Mutating a minibinder against a RanBP2-type domain-containing protein

A loop tryptophan, lying against two helices of the binder, is the most distinctive residue of this site. It belongs to the target, a RanBP2-type domain-containing protein from Gammaproteobacteria, whose partner here is a helical minibinder of 83 residues. All structures and binding outcomes below come from computation, not experiment.

Target sequence: MRKLTTAPSIITINHYRNLLRSEGIDAFLRNEHLGSIVGEMPFQEVWPELWINNDLDYDRALQLIDAETLLQESPGEIWRCGNCGEDNEGQFAACWSCGLEN

Starting binder: SFIADVKELLSVIMRTLPKNLKYFGENIESIMLEPVKKMKLSKKEKRQVLNIARLMMRRVRRAGGDKELLRILREVIREAKAQ

Modelled complex:
Amino acid sequence: MRKLTTAPSIITINHYRNLLRSEGIDAFLRNEHLGSIVGEMPFQEVWPELWINNDLDYDRALQLIDAETLLQESPGEIWRCGNCGEDNEGQFAACWSCGLEN
Amino acid sequence: SFIADVKELLSVIMRTLPKNLKYFGENIESIMLEPVKKMKLSKKEKRQVLNIARLMMRRVRRAGGDKELLRILREVIREAKAQ
């Protein structure tokens, strides 16, 4: 087994795992819990890690992750909600926080 | 945080549909539904979860109306309202 990548976002790392599994790659996560925060400072930060069981899948898995990262980093035009001030991605038809229609 | 994770899931779903990843139902269950059942949500968090779930449902309907995704999202809304 071999580590592919790590990320601070459980959403991102889960999405990559699911993408790899949909392509027939046996992928799994380690350290799914971020380190506990004690008070206002992180005690120790442990980021989730993405792994594969079959090392022969390594290059193909990295190519899939790199392509997906590029896709996910291409946001639509950001708009700021006039009611609550939160930023919204271009594809959101209404504010995610307060519900104001765009 | 919980809301940040839910908002990020919205972004991923919005950009990925209609491309059909078999695990979106599981993601909604683990990231939204199960925490809503277990956590006491603030009034603001409840409103945000409801708004996000409705945006996801609108997107799912436009992407072909996957029945399982819609069922899970309706359950998220029901559980958040029951708070």
């Amino acid at each position: 087994m071999r580590k592919l990548t790590t990320a601070p976002s459980i959403i991102t790392i889960n999405h990559y795992r699911n993408l790899l599994r949909s392509e027939g790659i046996d992928a799994f996560l380690r350290n799914e819990h971020l380190g506990s925060i004690v008070g206002e400072m992180p005690f120790q930060e442990v980021w989730p890690e993405l792994w594969i069981n079959n090392d022969l899948d390594y290059d193909r898995a990295l190519q899939l992750i790199d392509a997906e990262t590029l896709l996910q980093e291409s946001p639509g035009e950001i708009w700021r909600c006039g009611n609550c001030g939160e930023d919204n991605e271009g594809q959101f038809a209404a504010c995610w926080s307060c519900g104001l229609e765009n | 945080s919980f809301i940040a994770d839910v908002k990020e899931l919205l972004s991923v779903i919005m950009r990925t549909l209609p491309k059909n990843l078999k695990y979106f139902g599981e993601n909604i269950e683990s990231i939204m539904l199960e925490p809503v059942k277990k956590m006491k949500l603030s009034k603001k968090e409840k409103r945000q979860v409801l708004n996000i779930a409705r945006l996801m449902m609108r997107r799912v309907r436009r992407a072909g109306g996957d029945k399982e995704l819609l069922r899970i999202l309706r359950e998220v809304i029901r559980e958040a309202k029951a708070q």

Mutations are always in the binder. Each candidate is made from, and compared with, the best design so far, called the baseline.

1. Is the V12I variant predicted to be a weaker or stronger partner for the target? Stronger, it appears. In the binder's first helix, V12 rests against target H15. Isoleucine keeps that contact and also reaches target I11, so its extra carbon probably fills space that valine leaves open. V12I enters the baseline.

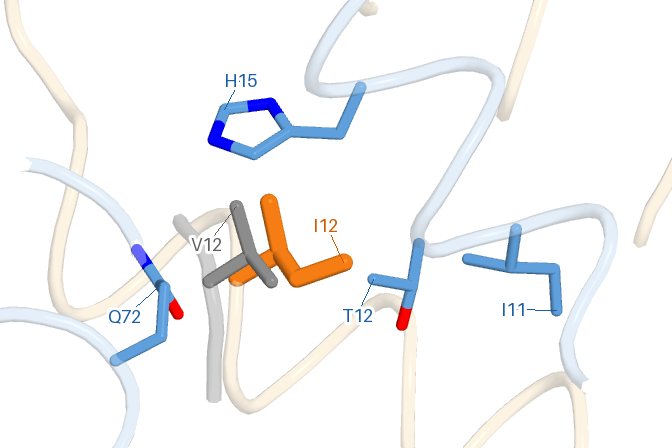
V12I beside target I11, T12, H15 and Q72, with the old side chain gray, the new one orange and target residues blue. In every panel, a dashed line is a polar contact in that particular model; the text follows the consensus of the predictions, so the two can differ.

2. Is I12K likely to gain or lose affinity? Likely to lose a great deal. Isoleucine nestles against target I11 and H15, whereas the lysine variant cannot be placed reliably on the target. Burying a charge in this snug spot is presumably too costly. I12 stays.

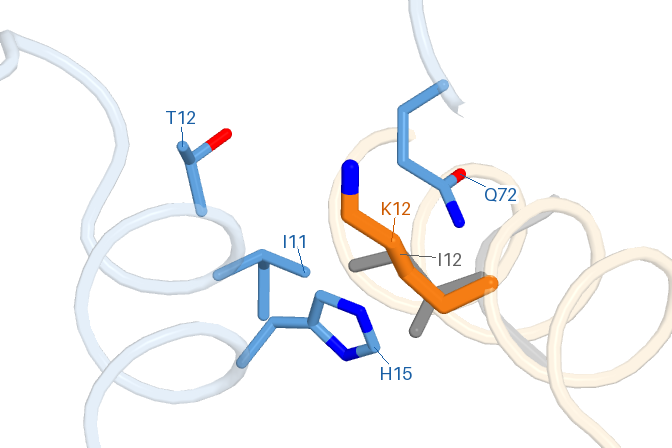
I12K with target I11, T12, H15 and Q72.

3. Might E8D make this a weaker binder? Yes, it is predicted to be weaker. E8, in the binder's first helix, hydrogen-bonds to target S9 and T12 and leans on target I11. Aspartate keeps only the I11 contact, probably because it is too short to reach the hydroxyls. Binder R15 gains a hydrogen bond to the backbone of target S74, apparently without making up the loss. E8 stays.

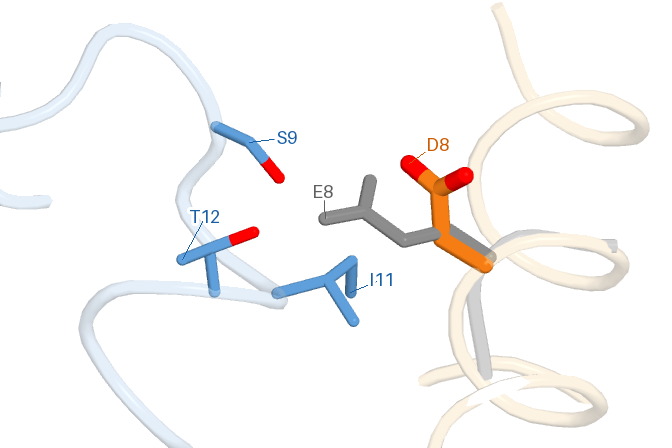
E8D with target S9, I11 and T12.

4. Would ordering T16S give a better binder than the baseline? Yes, a better one by prediction. In the loop after the binder's first helix, T16 touches target H15 and hydrogen-bonds to target Q72. Serine bonds to target E68 instead. Binder I12 now meets Q72 through packing and a backbone hydrogen bond, and binder F24 settles against H15, although binder N20 loses its bond to target S22. Removing a methyl group may let the neighbors fit more closely. T16S is carried forward.

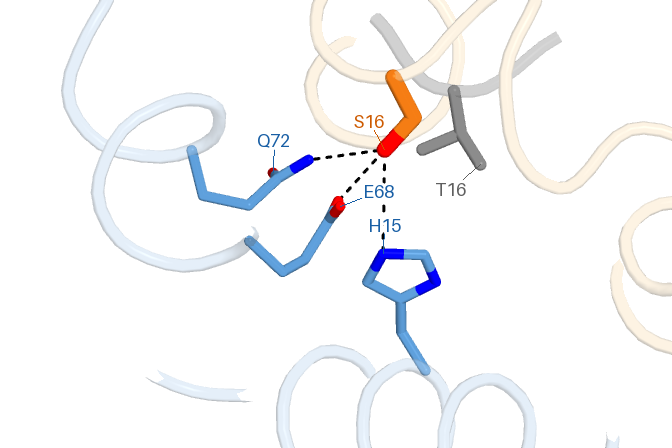
T16S with target H15, E68 and Q72.

5. If Q48E were made, would binding suffer? Yes, it is expected to. In the binder's third helix, either residue lies against target W96 and S97 and hydrogen-bonds to S97, so the contacts do not explain the result. One possibility is that a negative charge is harder to shield from water here than a neutral amide. Q48 stays.

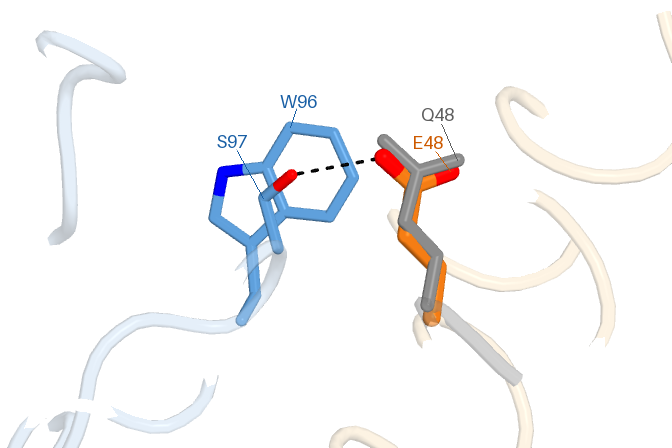
Q48E with target W96 and S97.

6. Does Y23E make a weaker or stronger partner? Weaker, as modelled. Y23, in the binder's second helix, lies against target N18 and S22. Glutamate keeps N18, leaves S22, and both touches and hydrogen-bonds to target H15. Binder R15 gains target L71, but binder I12 loses its backbone bond to target Q72. The charge may suit this surface poorly. Y23 stays.

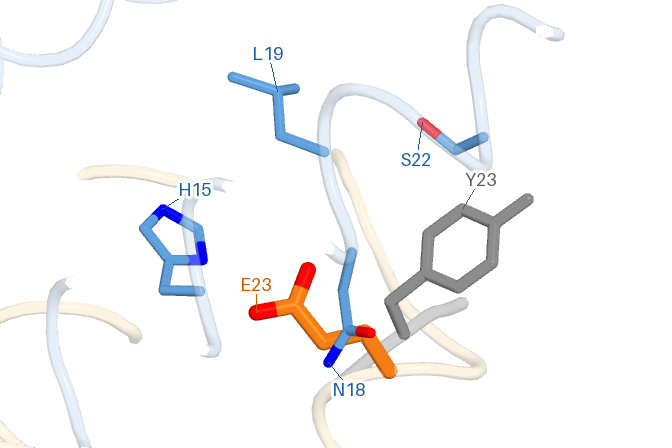
Y23E with target H15, N18, L19 and S22.

7. Is L10V/K44E/I52Q likely to gain or lose affinity? Likely to lose heavily. In the binder's first helix, V10 still touches target F92. In the third, position 44 gives up a glancing contact with target S97, and position 52 trades packing against target W96 for a hydrogen bond to its backbone. Binder I3, S11 and R15 lose contacts with target W96, E89 and P75, respectively, while binder Y23 gains target L19. Stripping nonpolar cover from the tryptophan is a plausible cause, but no mutation is tested alone. None is kept.

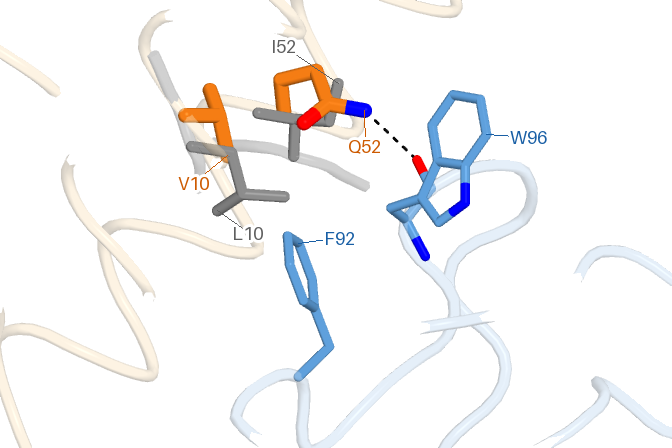
L10V/I52Q with target F92 and W96.

8. Might K7L/I12L/R47E weaken the binder? Yes, the computed binding is weaker. Binder L7 adds target F92 to lysine's contact with target W96, and binder L12 exchanges target Q72 for target T12. In the third helix, binder R47 hydrogen-bonds to the backbone of target S97, whereas glutamate only grazes S97 and C98. Binder L9 and L17 gain contacts with target I11 and E68, respectively, but binder E8 loses its bond to T12. The blame cannot be divided from this candidate, and the baseline stands.

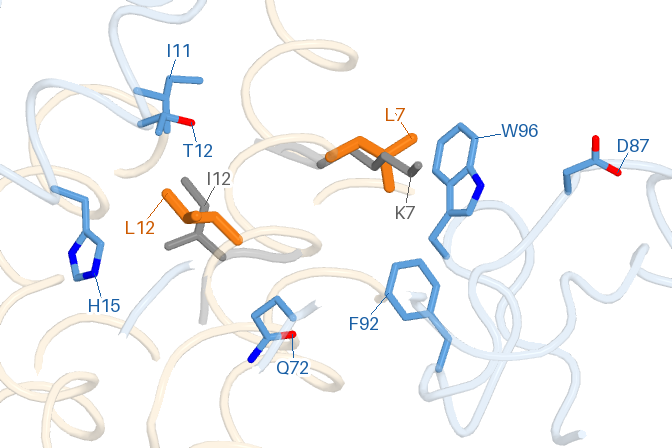
K7L/I12L with target I11, T12, H15, Q72, F92 and W96.

9. Would ordering I12L alone give a better binder? No, a worse one is predicted. Leucine still touches target I11 and H15 but loses both the packing and the backbone hydrogen bond with target Q72. Since leucine and isoleucine are equal in size, the branching pattern probably matters. I12 stays.

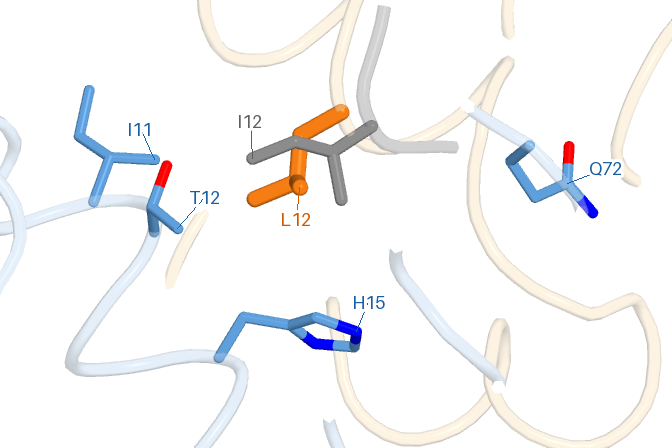
I12L with target I11, T12, H15 and Q72.

10. If K7Y were made, would binding suffer? Yes, in the model it would. K7, in the binder's first helix, lies along target W96. Tyrosine keeps that contact, adds target F92 and hydrogen-bonds to target E89, while binder R15 gains target L71. These gains leave the outcome unexplained: more contacts need not mean a better design. K7 stays.

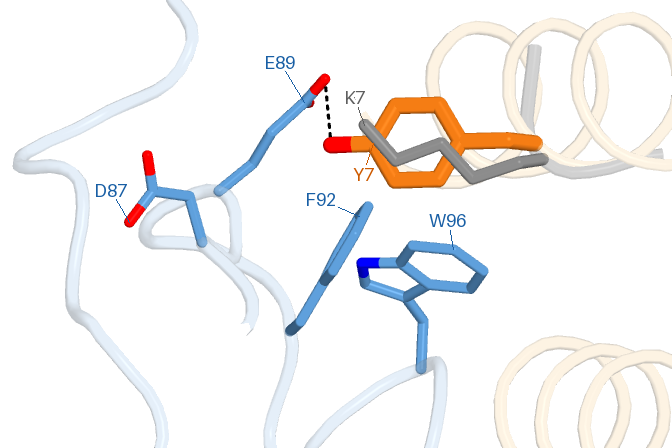
K7Y with target D87, E89, F92 and W96.

11. Is the Y23L variant a weaker or stronger partner? Apparently neither, as computed. The side chain moves from target N18 and S22 to target H15 and L19. Binder L17 picks up target E68 and L71, binder I12 swaps target Q72 for target T12, and binder E8 loses its bond to T12. Gains and losses seem to cancel, so the baseline keeps Y23.

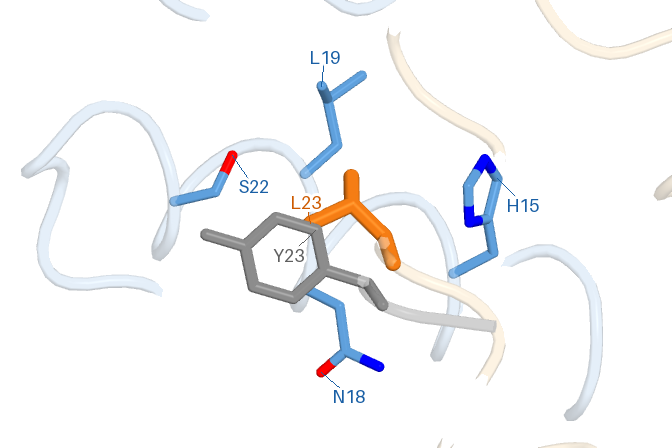
Y23L with target H15, N18, L19 and S22.

12. Is L17K/N27H/I31V likely to gain or lose affinity? Likely to gain. In the binder's loop, L17 has no lasting contact, whereas lysine lies against target L71. In the second helix, binder N27 only brushes target N18, but histidine fits against target I11, N14 and H15, and binder V31 keeps isoleucine's contact with I11. The added packing may outweigh the lost bond between binder S16 and target E68, though no single mutation can be credited. All three are carried forward.

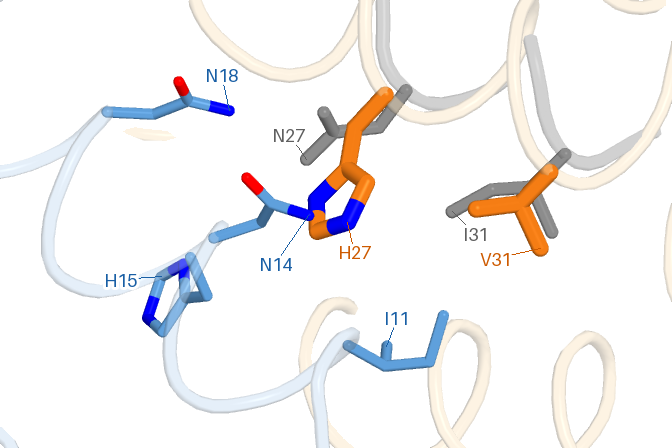
N27H/I31V with target I11, N14, H15 and N18.

13. Might S11K/R15K/N51E make a weaker binder? Yes, far weaker by prediction. In the baseline, binder S11 hydrogen-bonds to target E89, while binder R15 forms a salt bridge with E89 and rests along target Q72, S74 and P75. Binder R15 and N51 also bond to the backbones of target Q72 and S97, respectively. The variant has no dependable bound structure. Disrupting this polar network is a reasonable explanation, but the individual effects are unknown. The baseline stands.

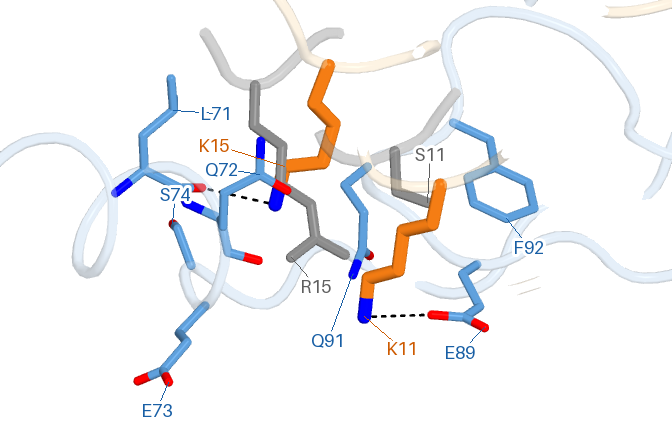
S11K/R15K with target Q72, S74, E89, Q91 and F92.

14. Would ordering L10A/I12S/N51F give a better binder? No, a much worse one is expected. Binder L10 normally meets target F92, binder I12 meets target I11, H15 and Q72, and binder N51 bonds to the backbone of target S97. After mutation, no convincing arrangement emerges. Smaller residues may leave cavities, and a phenyl ring cannot replace an amide's hydrogen bond, but these effects are not separated. None is kept.

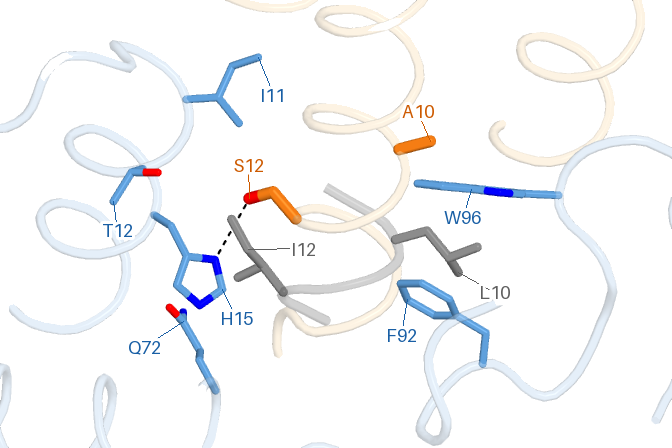
L10A/I12S with target I11, H15, Q72, F92 and W96.

15. If Y23H were made, would binding suffer? No, it is predicted to hold steady. Binder Y23 now rests only on target S22, and histidine does the same. Together with the leucine and glutamate results, this suggests that the position accepts varied uncharged side chains. Y23 stays.

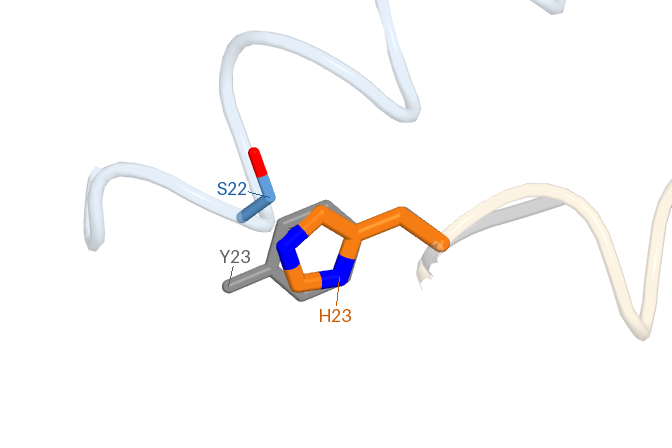
Y23H with target S22.

16. Is the N20V variant a weaker or stronger partner? Much weaker, the prediction says. N20, early in the binder's second helix, only skims target L19 and E68, while valine presses against target N18, L19 and S22. Binder K19 gains a salt bridge with target E23, and binder Y23 gains target N18 and R21, but binder I12 and S16 both lose hold of target Q72. The new contacts may draw the binder out of a better seat. N20 stays.

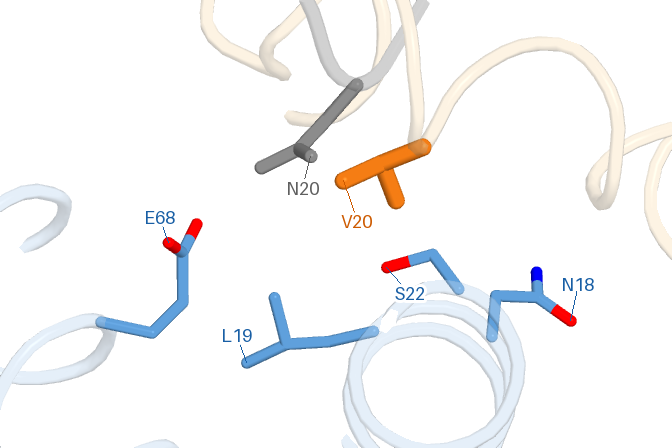
N20V with target N18, L19, S22 and E68.

The best design overall is candidate 12, which carries V12I/T16S/L17K/N27H/I31V. It is predicted to bind far better than the start, and its interface is modelled with confidence.

Final binder: SFIADVKELLSIIMRSKPKNLKYFGEHIESVMLEPVKKMKLSKKEKRQVLNIARLMMRRVRRAGGDKELLRILREVIREAKAQ

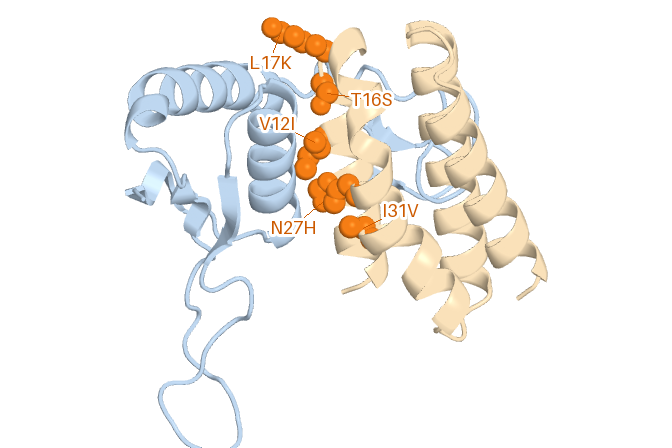
The whole final complex, with the target pale blue, the binder pale orange and side chains that differ from the start as orange spheres.

On the target's helical side, the predictions favor isoleucine at binder position 12, fitted among target I11, H15 and Q72, and a glutamate at binder position 8 long enough to reach target S9 and T12. They also favor a small serine at 16, asparagine at 20, and binder K17, H27 and V31 as a set. Position 23 is more forgiving.

Around target F92, W96 and S97, the favored design keeps binder K7 and a neutral Q48. Evidence from combined mutations also supports nonpolar binder L10 and I52, binder S11 and R15 facing target E89, and binder R47 and N51 bonding to the target backbone. The predictions argue against lysine or leucine at binder position 12, aspartate at 8, tyrosine at 7, valine at 20 and glutamate at 23 or 48, even when the new side chain adds contacts.